Designing a minibinder for a BlaI/MecI/CopY family regulator

The target is a transcriptional regulator of the BlaI/MecI/CopY family, from Bacillota. Its binding site lies toward the C-terminal end, across several helical stretches and a short loop.

Target sequence: MANLSDREWTVLTALWASGGSTLGELTEALRPETGWSRNTVLTYLTRMEAKGLVSIRKEGSPHVYRAALSREDCQARERETFLRRVYRGAAGDLVAAFLKESPISSQEREELRRLLDEMEV

The binder has 74 residues in two helices and starts as: DRKEKEQGIKEEAQDYIAQLDEVKAGFRDQIARLKAGDPDSPDSKAEIAASRREIKALEKAQKLLNFLIKLMDR

Structure prediction before any mutation:
Amino acid sequence: MANLSDREWTVLTALWASGGSTLGELTEALRPETGWSRNTVLTYLTRMEAKGLVSIRKEGSPHVYRAALSREDCQARERETFLRRVYRGAAGDLVAAFLKESPISSQEREELRRLLDEMEV
Amino acid sequence: DRKEKEQGIKEEAQDYIAQLDEVKAGFRDQIARLKAGDPDSPDSKAEIAASRREIKALEKAQKLLNFLIKLMDR
């Protein structure tokens, strides 16, 4: 999971404050800080929903958008992502150093690839 | 020459595994403290789950490092 951008934090902050917003309500809440059009807000909401950061309550009309995670959960996920990057980077550096000095079989290379992939978020 | 370089990489991998064991022990101690307090609170449950996820991520890194050591011992 990638870190949240400043703009994603801005949207989530507005949704946490409201407890849920229609597109129009959120557009107005974000206007002082962002100046975004309704279409720009919708674009962010659509991308953030696909990333699991926003949920949509589609019963009735208009749709209501909510933050899918609490502020505390987002902060915890950012800490987890950082720690995984540090440990993956260090282990990857050792793999690279080993491969410079030692040939490995195709089977061994595949197993290394699998183990490195398991460390991905 | 190659064996010397491999031994250096092996020693780094072993040291890193030991460091990860110490980090894992810290998360396990945190889980134990949370369970001794109020483990059913939403905050305690969230912190326990987060600590368990960190332990699993560290174990994946250790699994890779142990495989490298195995290759150097073949």
């Amino acid at each position: 999971m990638a870190n949240l951008s400043d703009r994603e934090w801005t949207v989530l902050t507005a949704l946490w404050a409201s407890g849920g917003s229609t597109l129009g309500e959120l557009t107005e809440a974000l206007r002082p800080e962002t100046g975004w059009s309704r279409n720009t807000v919708l674009t962010y909401l659509t991308r953030m929903e696909a990333k699991g950061l926003v949920s949509i309550r589609k019963e009735g009309s208009p749709h209501v958008y909510r933050a899918a995670l609490s502020r505390e959960d987002c902060q915890a996920r950012e800490r987890e992502t950082f720690l995984r990057r540090v440990y993956r980077g260090a282990a990857g550096d050792l793999v690279a150093a080993f491969l410079k000095e030692s040939p490995i079989s195709s089977q061994e290379r595949e197993e290394l690839r699998r183990l490195l992939d398991e460390m991905e978020v | 020459d190659r064996k010397e370089k491999e031994q250096g990489i092996k020693e780094e991998a072993q040291d890193y595994i030991a460091q990860l064991d110490e980090v894992k022990a810290g998360f396990r101690d945190q889980i134990a403290r949370l369970k001794a307090g109020d483990p059913d609170s939403p905050d305690s449950k969230a912190e326990i789950a987060a600590s368990r996820r960190e332990i699993k991520a560290l174990e994946k890194a250790q699994k890779l490092l142990n495989f490298l050591i195995k290759l150097m011992d073949r």

All structures and binding outcomes here are computed predictions, with no laboratory measurement behind them. Each candidate carries substitutions in the binder and is compared with the baseline, the best design so far.

Is it favourable to change leucine 20 to phenylalanine, alanine 61 to serine, lysine 63 to leucine and leucine 65 to lysine? In that order, the old residues touch the target's Tyr87, graze Met119, lie against Leu115 while pairing with Glu118, and touch Ala91. No, the prediction is very unfavourable. No reliable pose emerges. Losing a salt bridge and putting a charge on a nonpolar patch may both hurt, but the substitutions cannot be judged separately.

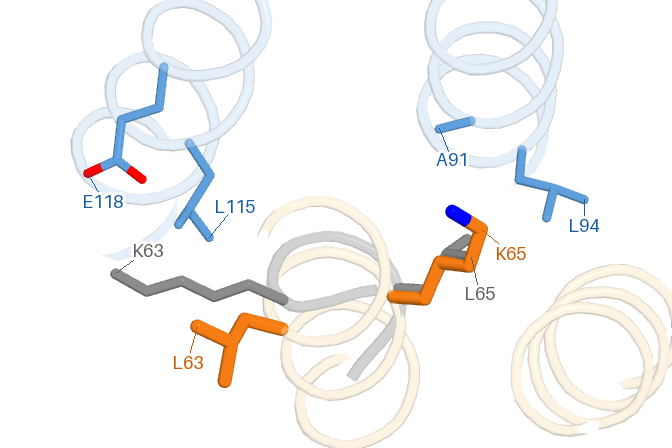
Lysine 63 to leucine and leucine 65 to lysine, laid onto the earlier pose, with old side chains gray, new ones orange, and target Ala91, Leu94, Leu115 and Glu118 blue. Here and below, any dashes link polar atoms that lie close in one sampled model; the text follows the consensus of the predictions, so the two can differ.

Is binding weaker or stronger with glutamate 54 to tyrosine? The glutamate sits near another negative charge, the target's Glu80. Predicted binding is stronger, and this becomes the baseline. Tyr54 rests against target Glu80 and Leu83, while binder Tyr16, Gln19 and Leu20 gather on target Phe82. This added packing probably outweighs the contacts lost at target Tyr87 and Ala91.

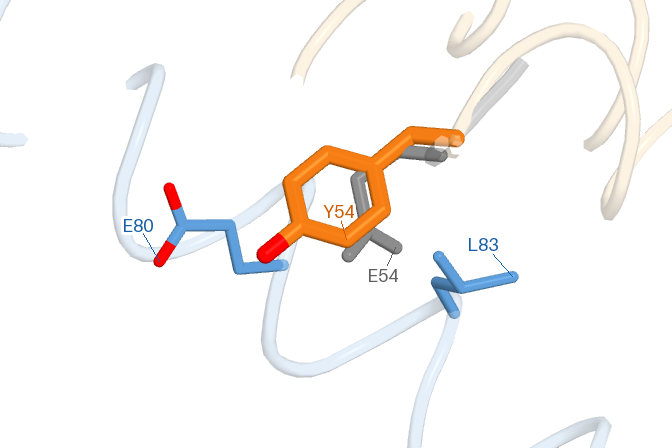
Glutamate 54 to tyrosine beside target Glu80 and Leu83, with the old binder laid onto the new pose.

How does a candidate fare with arginine 2 to lysine, plus leucine 20, glycine 26 and phenylalanine 27 each to tryptophan? Arg2 touches target Glu101 and Leu20 touches target Phe82, while Phe27 and, faintly, Gly26 meet target Arg79. It is predicted to fare about equally, so the baseline stays. Trp20 reaches target Val86 and Ala90, and Trp27 takes over Phe82. Lys2 only brushes Glu101, and Trp26 finds no steady partner. The larger rings seem to redistribute packing without improving it.

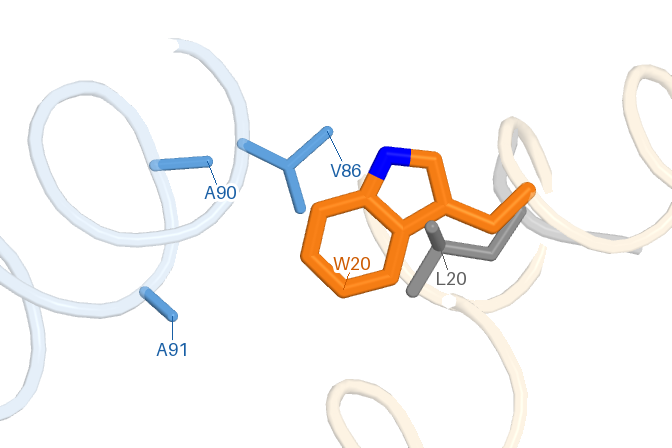
Leucine 20 to tryptophan near target Val86, Ala90 and Ala91, with the old binder laid onto the new pose.

Do alanine 57 to leucine, lysine 60 to isoleucine, leucine 64 to glutamate and phenylalanine 67 to tyrosine strengthen or weaken the complex? Ala57 and Lys60 hydrogen-bond to target Tyr87 and Glu118, respectively. Leu64 sits among target Val95, Leu115, Leu116 and Met119, and Phe67 against Glu111, Leu112 and Leu115. They greatly weaken the modelled complex, leaving no trustworthy pose. Glu64 is a natural suspect, since burying a charge among hydrocarbons is costly, though it is not tested alone.

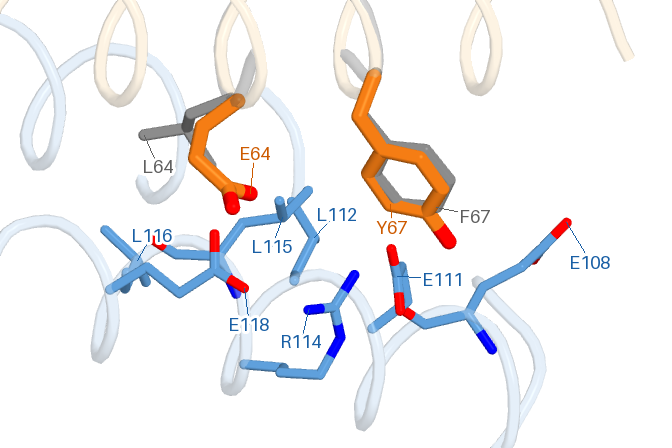
Leucine 64 to glutamate and phenylalanine 67 to tyrosine, laid onto the earlier pose near target Glu111, Leu112, Leu115 and Leu116.

Would you keep or drop lysine 60 to histidine? The lysine lies along target Glu118 and hydrogen-bonds to its backbone. Drop it, because predicted binding suffers. His60 keeps the hydrogen bond but loses the packing, and binder Gln19 leaves target Phe82. A short, rigid ring may follow this surface less well than a flexible chain.

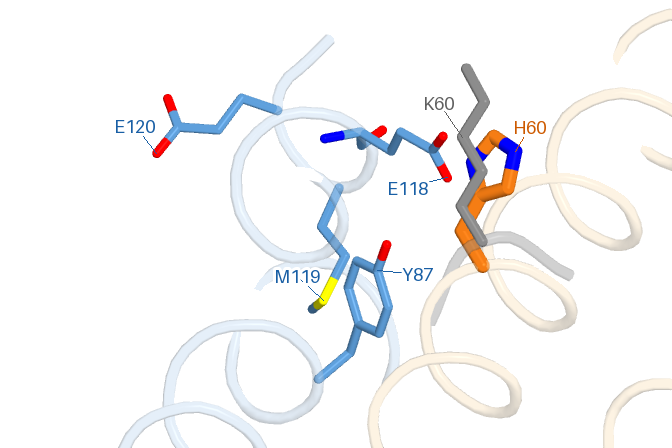
Lysine 60 to histidine beside target Tyr87, Glu118 and Met119.

Is leucine 65 to phenylalanine a favourable change? In the baseline, this leucine only grazes target Leu94. Yes, the prediction is favourable, and the substitution carries forward. Phe65 contacts target Val86, Ala91 and Leu94, although binder Leu64 loses target Leu115. The larger ring likely fills a hydrophobic space that leucine leaves partly empty.

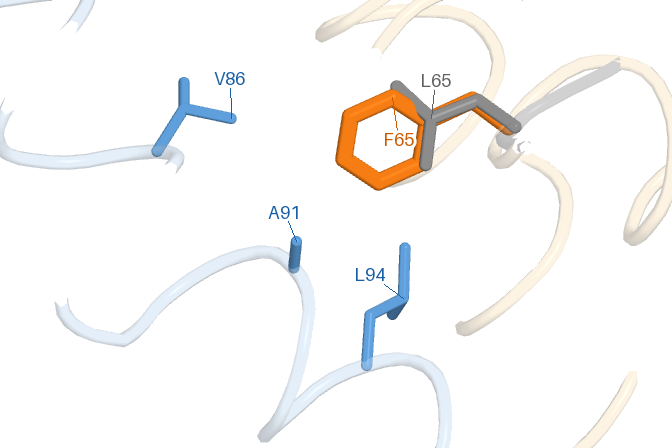
Leucine 65 to phenylalanine among target Val86, Ala91 and Leu94.

Does glutamate 6 to alanine make binding weaker or stronger? The glutamate hydrogen-bonds to Ser102 in the target's loop. Neither, by prediction, and the baseline stands. Ala6 makes no lasting contact, which suggests the bond is worth little, perhaps because water can replace it.

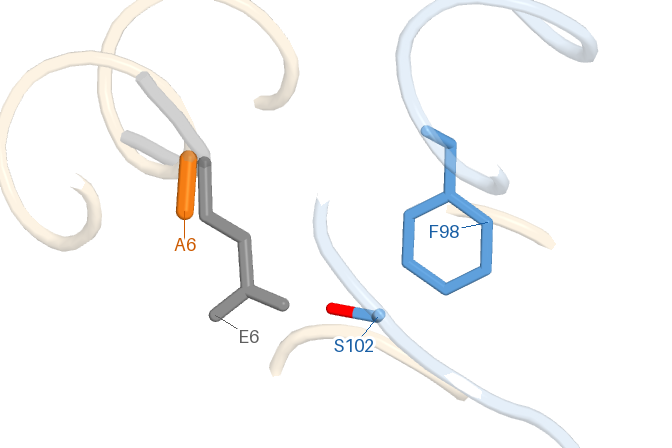
Glutamate 6 to alanine near target Phe98 and Ser102.

How does glutamine 30 to tyrosine fare against the baseline? The glutamine, on the first helix, hydrogen-bonds to target Arg79. It fares about equally in the prediction and is set aside. Tyr30 lies against target Glu72 and Ala76 and hydrogen-bonds to Asp73, while binder Arg33 pairs with Glu72. These gains may simply offset the lost bond.

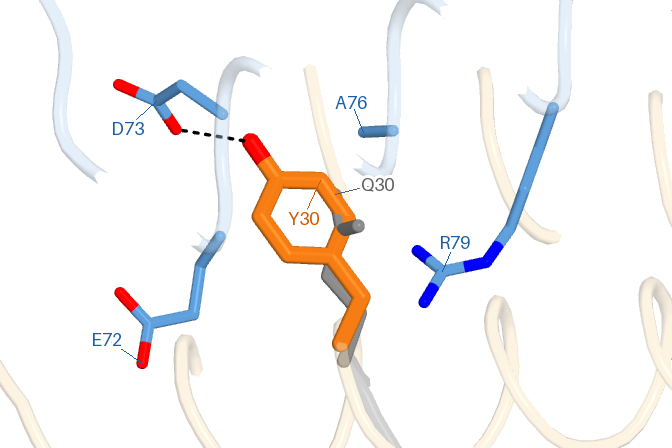
Glutamine 30 to tyrosine with target Glu72, Asp73, Ala76 and Arg79.

Is the complex strengthened or weakened by glycine 26 to aspartate, tyrosine 54 to lysine, leucine 68 to isoleucine and arginine 74 to histidine? Gly26 skims target Arg79, Tyr54 covers target Glu80 and Leu83, and Leu68 meets target Leu94, Val95 and Phe98. Arg74 bonds to the backbone of target Pro103 and forms a salt bridge with Glu108. The predicted complex is weakened severely. His74 loses both links and Ile68 loses Leu94. Those losses plausibly outweigh Asp26 touching Arg79 and Lys54 pairing with Glu80, but no single cause is isolated.

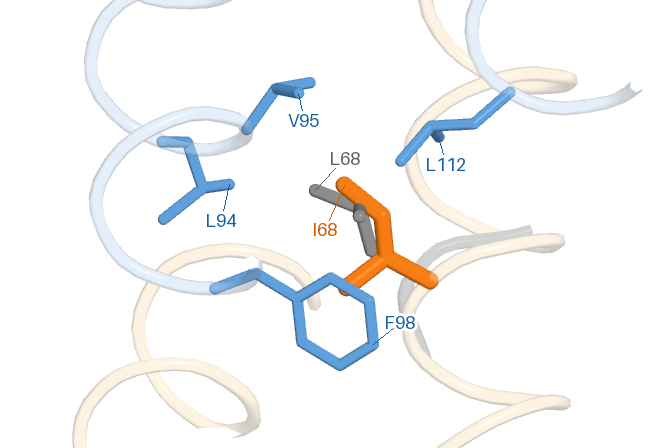
Leucine 68 to isoleucine among target Leu94, Val95, Phe98 and Leu112.

Should leucine 68 to serine be kept or dropped? This leucine nestles against the target's Leu94, Val95 and Phe98. Drop it, as binding is expected to suffer. Ser68 makes only glancing contact with target Val95, Phe98 and Leu112, and is probably too small and polar for this greasy patch.

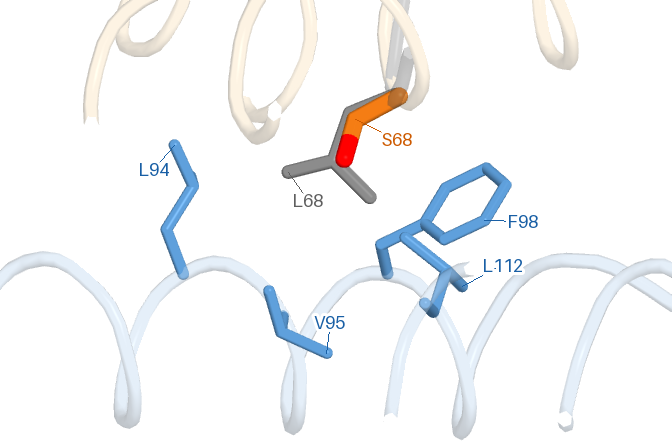
Leucine 68 to serine among target Leu94, Val95, Phe98 and Leu112.

Is methionine 72 to isoleucine favourable? The methionine, at the end of the second helix, leans on target Phe98. The prediction is neutral, so the baseline holds. Ile72 touches the same ring, and either hydrophobic side chain appears to serve.

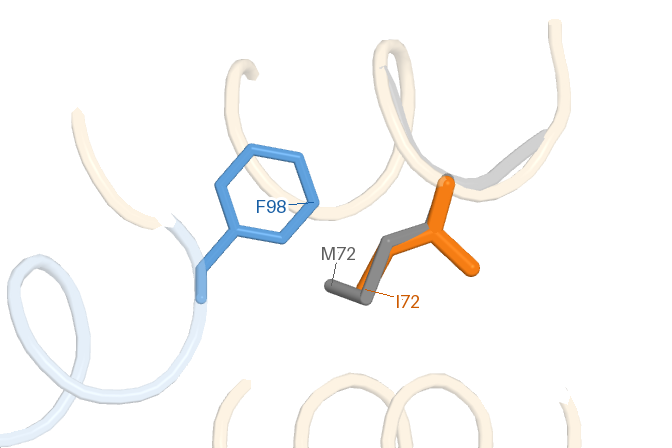
Methionine 72 to isoleucine beside target Phe98.

Weaker or stronger with glycine 26 to tryptophan on its own? The glycine hardly reaches target Arg79. Neither, as computed, and the glycine stays. Trp26 spreads over target Gln75, Ala76 and Arg79, but binder Gln30 loses its hydrogen bond to Arg79. One interaction may be cancelling the other.

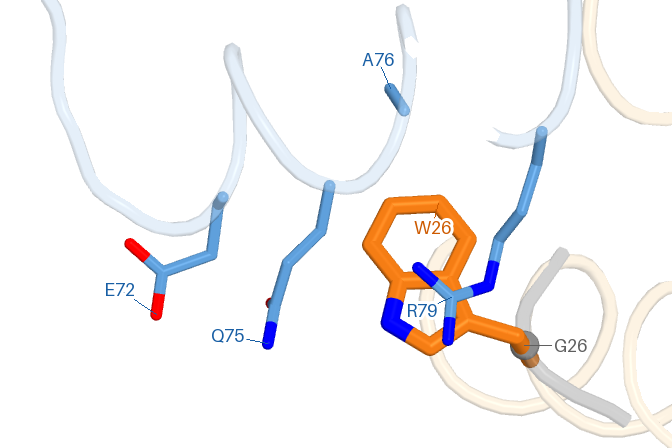
Glycine 26 to tryptophan near target Gln75, Ala76 and Arg79.

How does the binder fare with glutamate 6 to proline, glutamine 19 to aspartate, valine 23 to isoleucine and phenylalanine 27 to isoleucine? Glu6 bonds to target Ser102, and the other three together cover target Arg79 and Phe82. It is predicted to fare worse. The pose shifts, with Asp19 and Ile23 just brushing target Tyr87, and Pro6 and Ile27 lacking steady partners. Binder Tyr16 and Leu20 also leave Phe82. Uncovering that ring may be the cost, and proline could disturb the first helix as well.

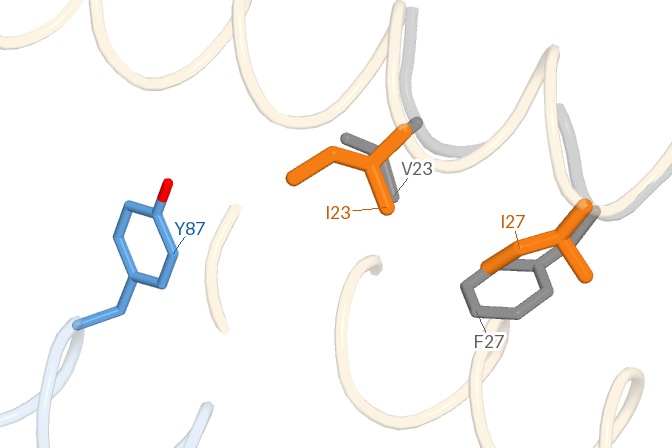
Valine 23 and phenylalanine 27, each to isoleucine, near target Tyr87, with the old binder laid onto the new pose.

Would you keep a candidate combining glutamate 6 to leucine, glutamine 30 to tyrosine, glutamate 47 to lysine and methionine 72 to isoleucine? Glu6 and Gln30 bond to target Ser102 and Arg79, respectively, Glu47 has no regular partner, and Met72 touches target Phe98. Keep it, since predicted binding improves, making this the baseline. Leu6 settles against target Phe98 and Glu101, and Ile72 stays on Phe98. Tyr30 covers target Glu72, Asp73 and Ala76, with Asp73 taking both its hydrogen bond and a salt bridge from Lys47. Tyr30 and Ile72 are each neutral alone, so the gain may come from Leu6, Lys47 or several substitutions cooperating.

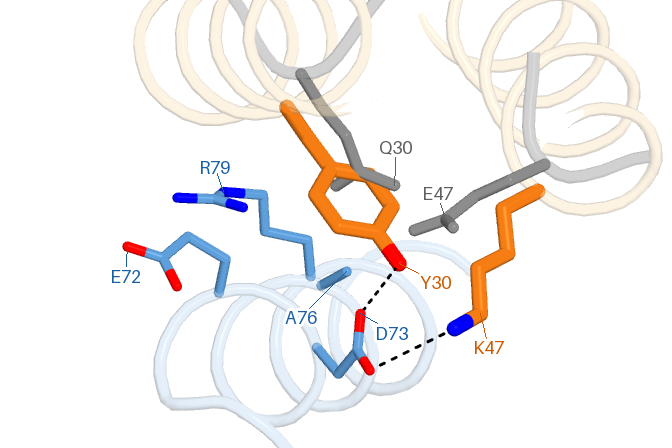
Glutamine 30 to tyrosine and glutamate 47 to lysine with target Glu72, Asp73, Ala76 and Arg79.

Is leucine 58 to alanine favourable for binding? The leucine rests on target Leu83. It is predicted to be neither helpful nor harmful, and is not adopted. Ala58 scarcely reaches Leu83, but binder Tyr54 and Ala57 also cover that residue, which may make the leucine dispensable.

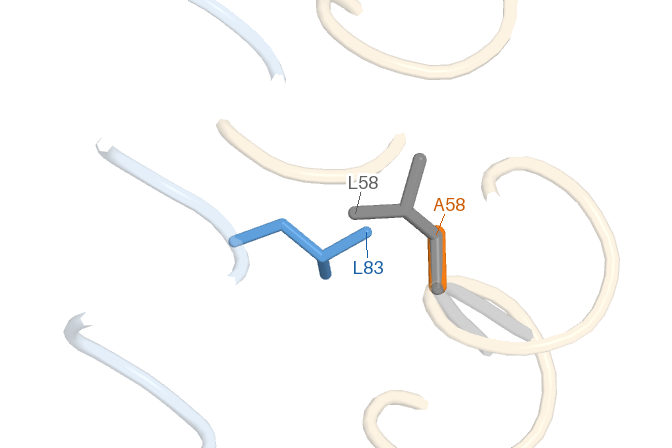
Leucine 58 to alanine beside target Leu83.

Is the binder weaker or stronger with leucine 71 to valine? The leucine contacts target Phe98 and Glu108. Neither, according to the prediction, so the baseline is unchanged. Val71 retains both partners, though binder Leu6 slips off Phe98. A smaller hydrophobic side chain seems sufficient here.

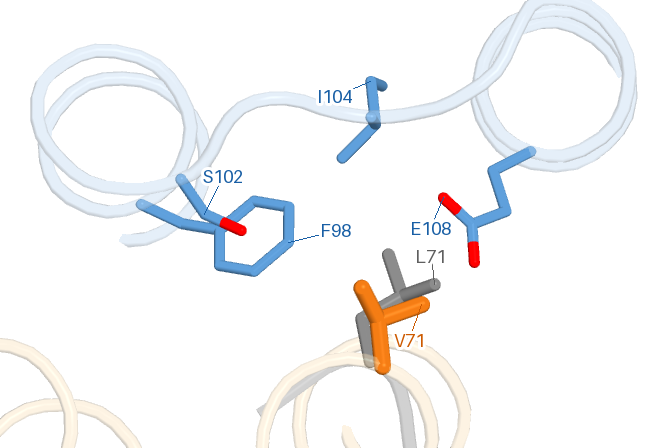
Leucine 71 to valine near target Phe98, Ile104 and Glu108.

How does arginine 2 to phenylalanine fare? The arginine lies against target Glu101 and hydrogen-bonds to its backbone. It fares far worse in the prediction. There is no dependable pose, so contacts cannot explain the size of the drop. Lysine is tolerated here in an earlier combination, hinting that a flexible, positive side chain suits this acidic neighbour better than an aromatic ring.

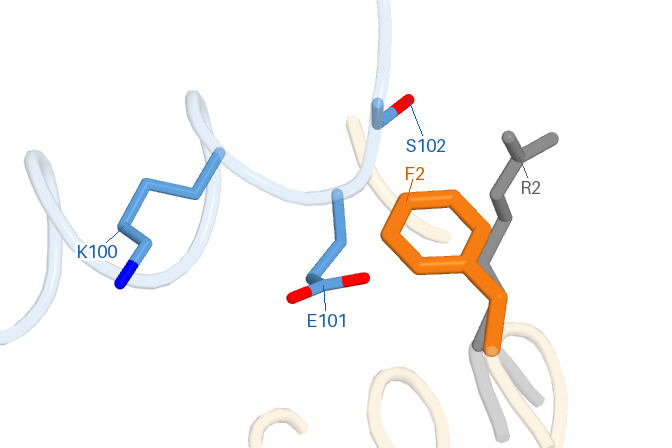
Arginine 2 to phenylalanine, laid onto the earlier pose near target Lys100, Glu101 and Ser102.

Does tyrosine 54 to aspartate strengthen or weaken the complex? The tyrosine lies across target Glu80 and Leu83. It does neither in the modelled complex, and the tyrosine stays. Asp54 brings a negative charge back near Glu80, yet still touches Leu83. Tyrosine's earlier advantage over glutamate may therefore owe more to reaching Leu83 than to relieving repulsion, although the surrounding design has also changed.

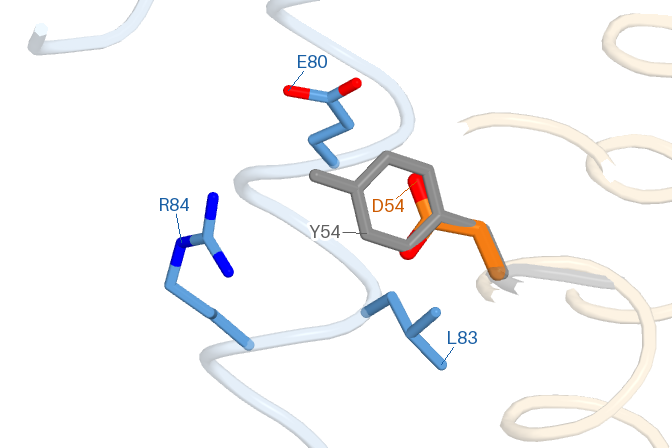
Tyrosine 54 to aspartate with target Glu80, Leu83 and Arg84.

The best design overall carries glutamate 6 to leucine, glutamine 30 to tyrosine, glutamate 47 to lysine, glutamate 54 to tyrosine, leucine 65 to phenylalanine and methionine 72 to isoleucine. It is predicted to bind far better than the start, with a confidently modelled interface.

Final sequence: DRKEKLQGIKEEAQDYIAQLDEVKAGFRDYIARLKAGDPDSPDSKAKIAASRRYIKALEKAQKLFNFLIKLIDR

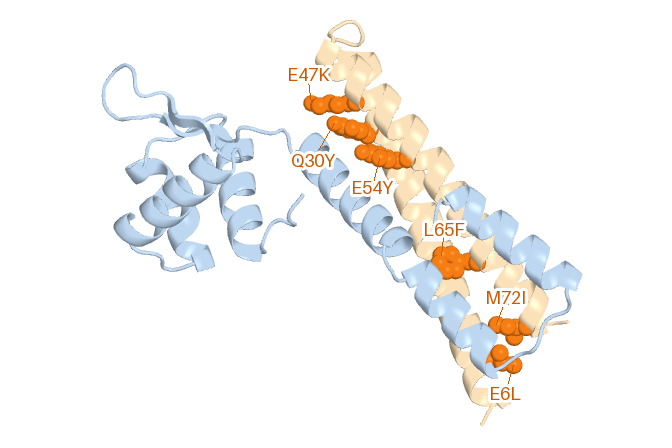
The whole final complex, with the target pale blue, the binder pale orange and side chains that differ from the start as orange spheres.

For this target, the predictions favour a hydrophobic face on the binder's second helix. Leu64, Phe65, Phe67 and Leu68 cover the target's nonpolar surface around Leu94, Val95, Phe98 and Leu112, with the clearest evidence for an aromatic ring at 65 and a substantial hydrophobic side chain at 68. Position 54 appears to need a side chain that reaches target Leu83. On the first helix, the better designs keep Tyr16, Gln19, Leu20 and Val23 around target Phe82.

Around that core, the predictions favour long, positive side chains facing the target's acidic residues: Arg2 at Glu101 and Lys60 at Glu118, and less certainly Lys47 at Asp73 and Arg74 at Glu108. Binder positions 58, 71 and 72 tolerate the other nonpolar residues tried, while extra bulk at 26 or 30 brings no gain alone. The changes to avoid are serine at 68, phenylalanine at 2 and histidine at 60, along with combinations that put charges at 64 or 65, strip the contacts of Arg74, or pull the first helix off target Phe82.